# Shaping an antibody against TOM20

A glutamate stands out on one helix of the mitochondrial import receptor subunit TOM20 homolog from Percomorphaceae: a negative charge beside a stretch of greasy side chains. Our binder, an antibody Fv, sits over this site. Every structure and every change in binding described here is computed by a predictive model rather than measured.

Target sequence: KERAGLAKLPDLKDAEAVQKFFLEEIQLGEELLAQGDYEKGVDHLTNAIAVCGQPQQLLQVLQQTLPPPVFQMLLTKLPSISQQLRVLCLAQGDFDT

Starting antibody: VH: QVQLQESGPGLVKPSETLSLTCAVSGHSVGSFYMWGWIRQPPGRGLEWIGSINHYTKTTTNPSLKSRATISVDTSKNQFSLKLNSVTAADTAVYYCARQGIVTQKVDYWGQGTLVTVSS VL: DIQLTQSPSFLSASVGDRVTIICRASQGSFNNLAWYQQKPGKAPKLLIYAASVLESGVPSRFSGSGSGTEFTLTISSLQPEDFATYYCQQSDNLIPTFGQGTKVEIK

Co-folded model of the target and the binder:
Amino acid sequence: KERAGLAKLPDLKDAEAVQKFFLEEIQLGEELLAQGDYEKGVDHLTNAIAVCGQPQQLLQVLQQTLPPPVFQMLLTKLPSISQQLRVLCLAQGDFDT
Amino acid sequence: QVQLQESGPGLVKPSETLSLTCAVSGHSVGSFYMWGWIRQPPGRGLEWIGSINHYTKTTTNPSLKSRATISVDTSKNQFSLKLNSVTAADTAVYYCARQGIVTQKVDYWGQGTLVTVSS
Amino acid sequence: DIQLTQSPSFLSASVGDRVTIICRASQGSFNNLAWYQQKPGKAPKLLIYAASVLESGVPSRFSGSGSGTEFTLTISSLQPEDFATYYCQQSDNLIPTFGQGTKVEIK
């Protein structure tokens, strides 16, 4: 579950790769949400949040704009990904921004 | 092809209400975007006024919050701006625009309509 | 809200020059900085979003970079059609703000 998401993540010490991954997941997530595919859109947004330096800002926007059941679905996916990514980042050094 | 077109009076008297409508074609105002109004006084920069989505979530420039009302009509595929109690400082070209909720980009703009506030 | 300051406010350059415009934000965000081009009498046109992603149909001589609080728009070889005013834009909680603009004129 979280391993599948982590297996797709870029080298967290490579700032350019992390930024590229973040931007690609943000763009695809927005496009899927615009098409009404909320579940797939949320999957990509959780990937973007997992590498985001300031995820609270993005979460605040999504909470205000997503239908409540969709936002709850997003929240259920975040804690597991964030915990495992935090462990991975500590093993590889600093992960921020 | 997504297109946005402003309509409304080009001349408004001081203290009255400025009203504009944006007609959207090639895309639904019910999709996951914010639909917004941005203005530009002659020879000056861009000022965002406010935006709305189809679930009636609105955001409004704090400096204009007491005067600006944005609404959406999904059956007509339109959204609108009302700006109350206008003065000469509200003279500007008014643009309607589509704003990405996640990317925050403003990728489609109307052609703009000049609204002059004058007696 | 995020306040954006562009440098320079005015720029004179020749066709073929490399042009660089800087946008500084008062605080960081989740990297949603965009750049727009505006010619007189026309609506702004999106060039770059998410700091570095080129909008479809925009010539490759335009590029964006930066993160956090400092961002750069670069035109690698200025063309006659690039004389315009350029704006950066970032958002805080669905509240977009624009820089004051940079006017690029022919030398």

The prefixes H: and L: mark the antibody's heavy and light chains, and residues without a prefix belong to the target. Numbering runs sequentially along each chain.

The glutamate is E30. It accepts hydrogen bonds from the CDR-H3 backbone at H:I101, H:V102 and H:T103, and from the H:T103 side chain. CDR-H1 lies against L33 and A34, while CDR-L1 reaches F22.

## The heavy chain around E30 and L33

We begin with H:F32R and H:I101L together. The original phenylalanine, in CDR-H1, rests against L33, T65 and L66, while the isoleucine leans on T65 and bonds to E30 through its backbone. The variant's predicted affinity comes out behind that of the starting design.

The arginine turns toward A34, G36 and Y38, hydrogen bonding to Y38, and the backbone at H:101 trades E30 for T65. Leaving L33 or loosening the hold on E30 could explain the loss. We keep neither mutation.

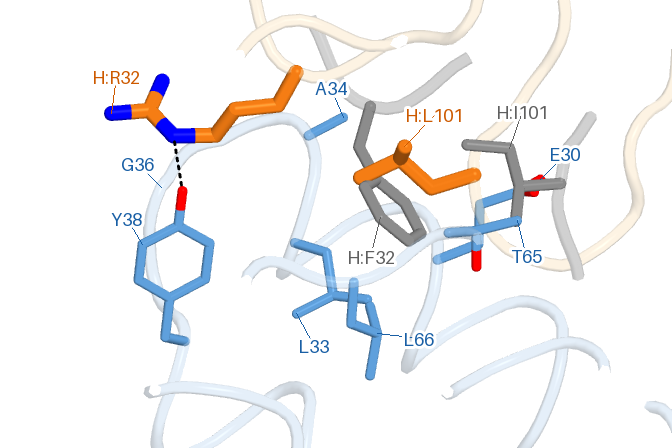
H:F32R and H:I101L near E30, L33, Y38 and T65, with old side chains in gray, new ones in orange and target residues in blue. Only one of the repeated predictions is pictured each time, with dashes for its possible hydrogen bonds; a bond that most other predictions lack is treated as absent in the text.

The next step pairs H:V102I with L:E55Q. The valine nestles against I26 and E30, whereas the CDR-L2 glutamate has no lasting contact with the target. Given these mutations, the model expects essentially unaltered binding.

The isoleucine also reaches L45 and L62, and L:Q55 stays clear of the target. However, the antibody shifts, and H:F32 leaves T65 and L66 for other neighbors. Gains and losses may cancel, and the starting design stays.

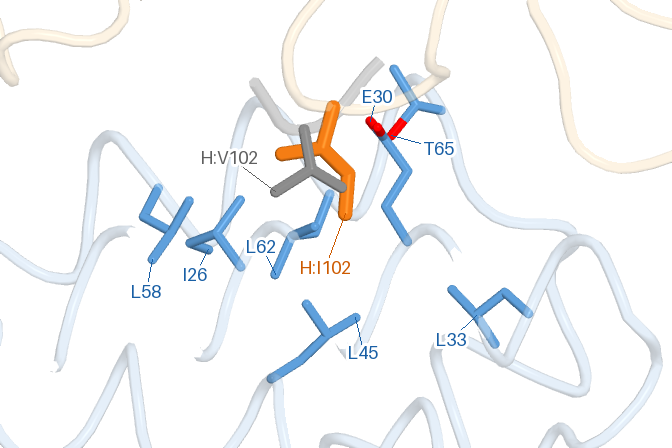
H:V102I among I26, E30, L45 and L62.

Now H:F32L alone replaces the ring that lies against L33, T65 and L66. Predicted binding gets better.

The leucine keeps L33 and picks up Y38 and P67, while H:N53 gains a hydrogen bond to the T65 backbone. A smaller side chain probably lets this edge of the antibody settle more comfortably. This becomes the best design so far.

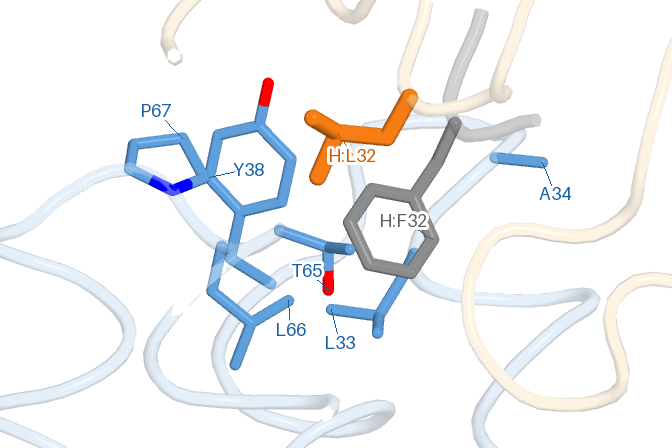
H:F32L beside L33, Y38 and P67.

## The F22 patch and the heavy-chain loops

This step combines H:M34L, H:K57R, H:Q104L and L:N31L. Beforehand, H:M34 only grazes T65, H:Q104 skims E30, L:N31 brushes Q19 and L23, and H:K57 has no steady partner. In the model, the new interface binds better.

L:L31 now lies against F22 and I26, and H:R57 hydrogen bonds to the Q63 backbone. H:L34 lightly touches T65, as H:L104 does E30, V61 and T65. Covering a hydrophobic patch with leucine in place of a polar amide is a plausible gain, though no single mutation can take the credit. All four carry forward.

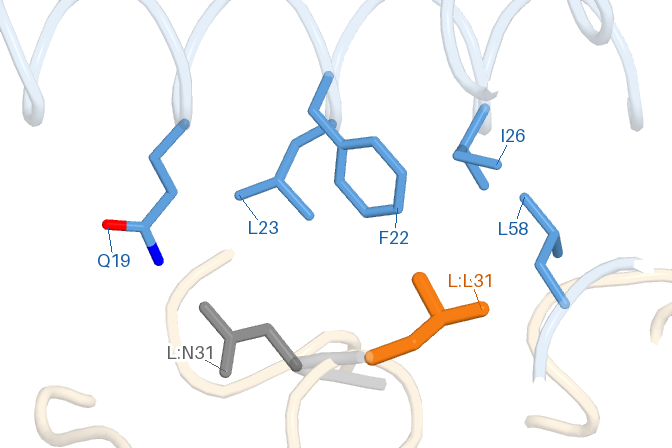
L:N31L near Q19, F22, L23 and I26.

Next come H:L32I and L:L31Q, replacing the leucine against L33 and P67 and the one against F22 and I26. Introduced into the best design so far, they produce a large loss in predicted binding.

H:I32 contacts L33, Y38 and P67, but L:Q31 withdraws from the hydrophobic patch and merely brushes Q19. Uncovering F22 and I26 seems the likelier cause, although isoleucine's different branching may contribute. Both leucines stay.

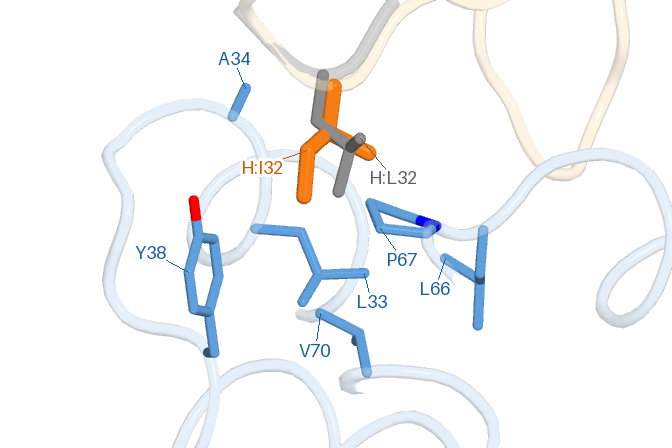
H:L32I alongside L33, Y38 and P67.

We then try H:G100A with L:F30W. The glycine scarcely meets E30, and the phenylalanine rests on F22. The variant is predicted to perform on par with the best design so far.

The alanine presses on E30 and the tryptophan spans F22 and L23. Meanwhile, H:I101 loses its backbone bond to E30 and L:L31 loses I26. The added bulk appears to displace as much as it contributes, so we set the pair aside.

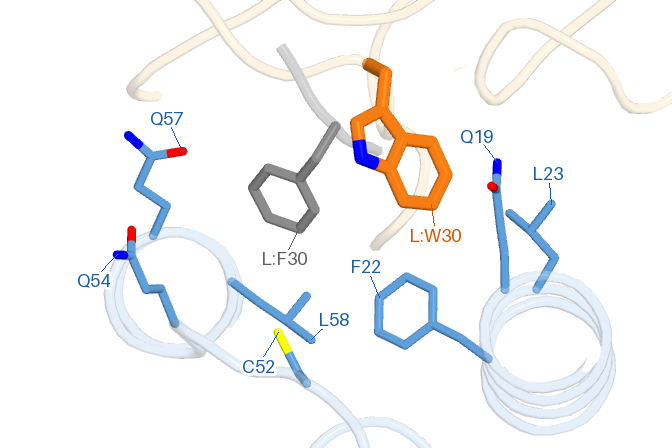
L:F30W near F22, L23, Q57 and L58.

## The CDR-H3 tip and its surroundings

H:I101V arrives with L:S52T. The isoleucine touches T65 and makes backbone hydrogen bonds to E30 and T65, while the CDR-L2 serine just reaches L23. Modelled affinity comes out ahead of the best design so far.

The valine preserves the isoleucine's contacts, the threonine skims Q19 and L23, and H:L104 now sits against V61. A shorter side chain may help the loop seat itself, but the two mutations are not tested apart. We keep both.

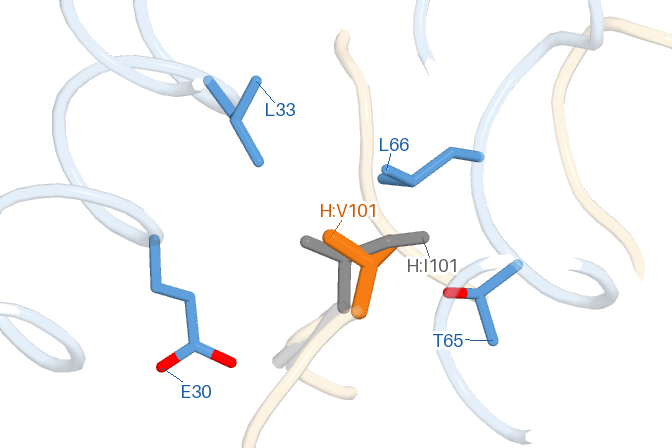
H:I101V with E30, L33, T65 and L66.

H:L104S now replaces the leucine that sits against V61. Given this mutation, the model expects greatly diminished binding.

Serine finds no stable contact, and the effects spread: H:V102 loses L45, H:L32 loses Y38, and H:R57 loses its bond to Q63. The leucine probably acts as a hydrophobic brace for the wider interface, which a small polar residue cannot do. We retain it.

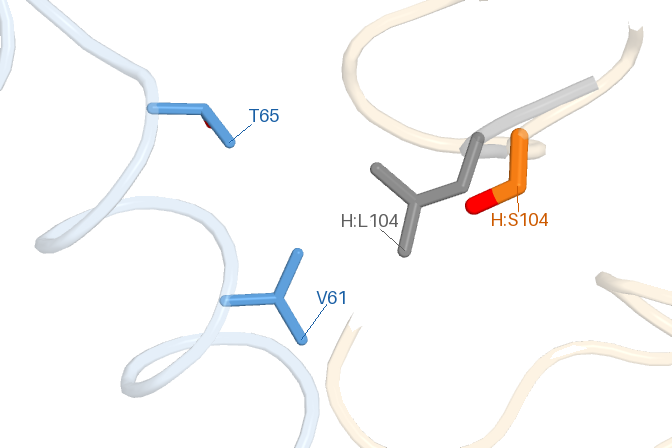
H:L104S beside V61 and T65.

## The flanks at Q27 and Y38

This step brings together H:L32Y, H:Y55M, L:Y49H and L:V53P. H:L32 fits against L33, Y38 and P67, and H:Y55 also rests on P67. L:Y49 grazes Q27, and L:V53 grazes both L23 and Q27. Predicted binding gets much worse.

H:Y32 exchanges Y38 for L66, H:M55 touches P67 and P68, L:H49 hydrogen bonds to Q27, and L:P53 has no steady contact. In the center, H:V101 and H:L104 lose their packing against T65 and V61. The bulky ring or the rigid proline may disturb how the antibody sits, though we cannot assign the blame. None is kept.

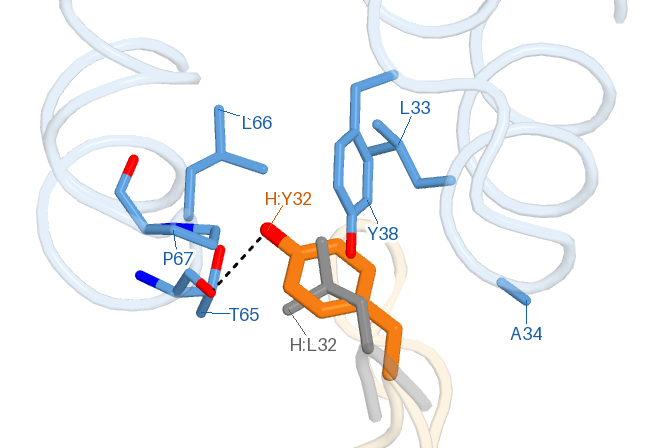
H:L32Y among L33, Y38, L66 and P67.

L:Y49Q changes only the framework tyrosine that brushes Q27. The resulting interface is predicted to bind worse.

Glutamine makes closer contact with Q27, and H:K105 forms a salt bridge with E30. Yet H:L104 leaves V61, L:F30 leaves L23, and H:R57 loses its bond to the Q64 backbone. The tyrosine may help position neighboring loops despite hardly touching the target. It stays.

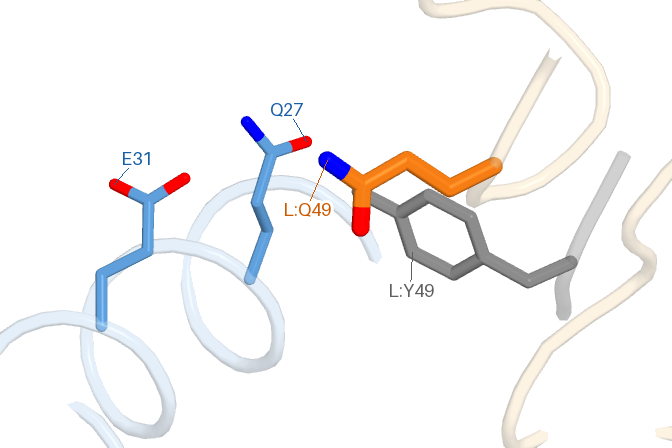
L:Y49Q next to Q27 and E31.

H:L32E puts a charge where leucine meets L33, Y38 and P67. Introduced into the best design so far, it produces no net change in computed binding.

Glutamate keeps those neighbors and adds a hydrogen bond to Y38. Its carbon stem seems to stand in for leucine, and the new bond may offset the cost of partly burying a charge. We continue with leucine.

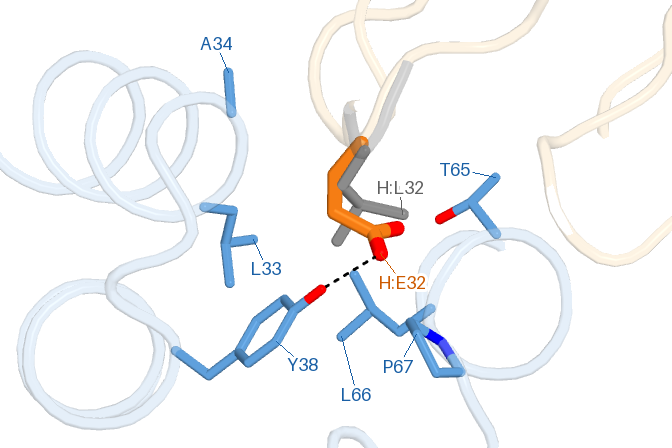
H:L32E near L33, Y38 and P67.

## The edges at F22 and Q64

L:F30Y adds a hydroxyl to the ring lying on F22 and L23. Against the target, this variant is expected to perform about as well as the best design so far.

Tyrosine holds the same contacts and also reaches Q19. The shared aromatic ring probably does the useful work, and phenylalanine remains.

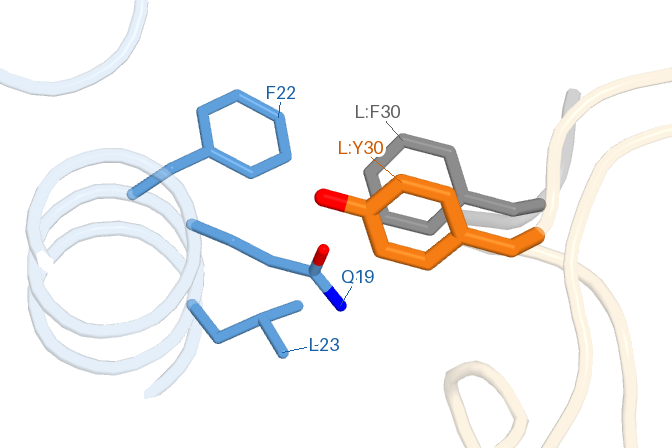
L:F30Y with Q19, F22 and L23.

H:R57E reverses the charge of a CDR-H2 residue that leans on Q64 and hydrogen bonds to the backbone of Q63 and Q64. Predicted affinity comes out about even.

Glutamate only skims Q64. The arginine's bonds apparently add little, perhaps because water serves those backbone groups nearly as well. With nothing gained, we keep arginine.

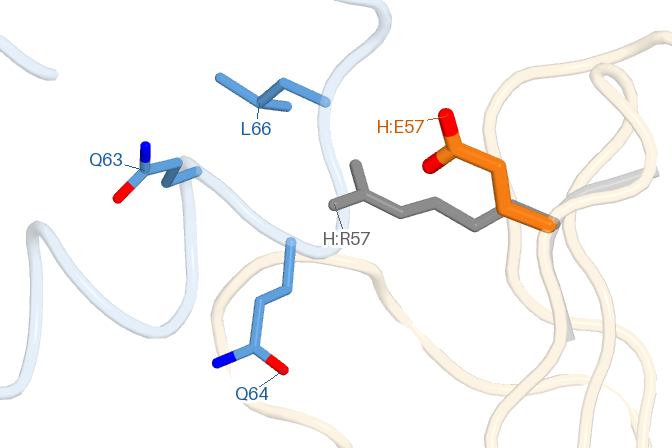
H:R57E beside Q63, Q64 and L66.

Next we pair H:G100K with L:L31I. The glycine lightly touches E30, and the leucine covers F22 and I26. Here the model expects diminished binding.

The lysine lies against E30 without forming a salt bridge, and H:V101 loses its backbone bond to that residue. The isoleucine keeps F22 but misses I26. Either crowding at E30 or poorer coverage of the patch could be responsible, and both mutations are dropped.

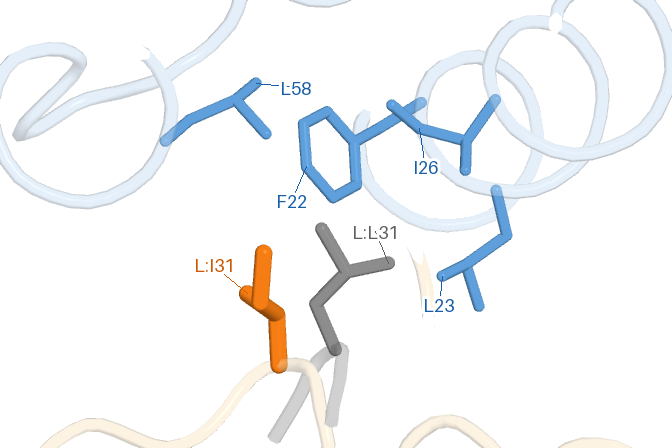
L:L31I near F22, L23, I26 and L58.

H:L34Y enlarges a CDR-H1 leucine that by now rests on T65. The modelled interface binds far worse.

Tyrosine keeps T65 and hydrogen bonds to the Q64 backbone, but packing is lost between H:L32 and Y38, H:V101 and T65, and H:L104 and V61. The ring likely wedges the surfaces apart, so leucine stays.

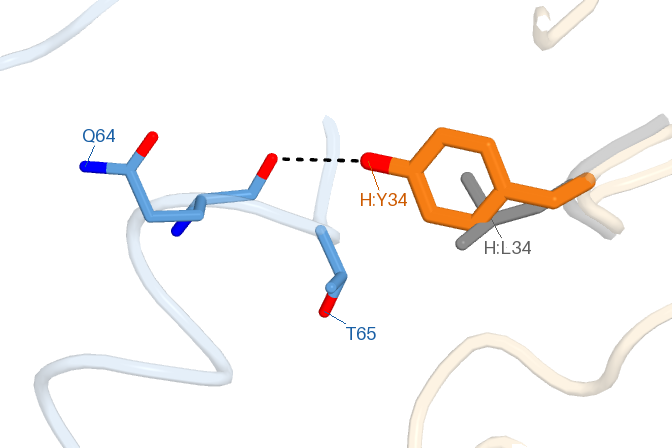
H:L34Y next to Q64 and T65.

## The whole interface

The best design overall carries H:F32L, H:M34L, H:K57R, H:I101V, H:Q104L, L:N31L and L:S52T. It is predicted to bind far better than the starting antibody, and the model is confident in its interface.

Final antibody: VH: QVQLQESGPGLVKPSETLSLTCAVSGHSVGSLYLWGWIRQPPGRGLEWIGSINHYTRTTTNPSLKSRATISVDTSKNQFSLKLNSVTAADTAVYYCARQGVVTLKVDYWGQGTLVTVSS VL: DIQLTQSPSFLSASVGDRVTIICRASQGSFLNLAWYQQKPGKAPKLLIYAATVLESGVPSRFSGSGSGTEFTLTISSLQPEDFATYYCQQSDNLIPTFGQGTKVEIK

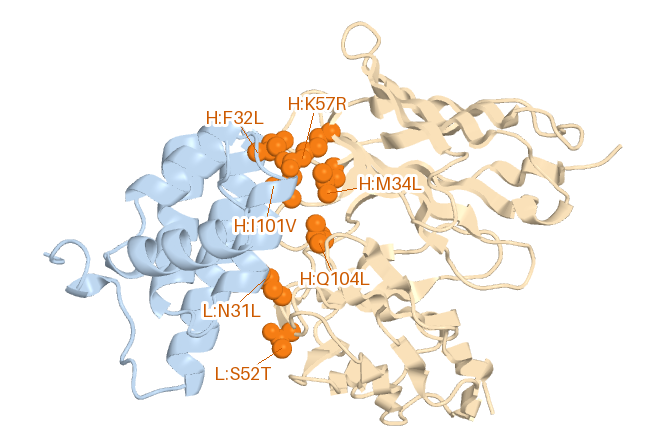
The final complex, with the target in pale blue, the antibody in pale orange and side chains that differ from the start as orange spheres.

The predictions favor a binder that holds E30 with the backbone of H:101 to H:103 and the hydroxyl of H:T103, then surrounds it with compact hydrophobic side chains. Valine at H:101 meets T65, valine at H:102 fits among I26, L45 and L62, and leucine at H:34 also rests on T65. Leucine at H:104, against V61, has particularly clear support.

On the flanks, the predictions favor leucine at L:31 over F22 and I26, an aromatic ring at L:30, and tyrosine at L:49. At H:32, a medium-sized side chain, leucine or glutamate, suits L33, Y38 and P67, while H:57 tolerates either charge.

They argue against a small polar residue at H:104 and aromatic rings at H:32 or H:34. Less certainly, since these mutations come paired with others, they also disfavor glutamine at L:31 and long basic side chains at H:32 or H:100. On this target, a new hydrogen bond or salt bridge is not expected to repay the loss of hydrophobic packing at the center.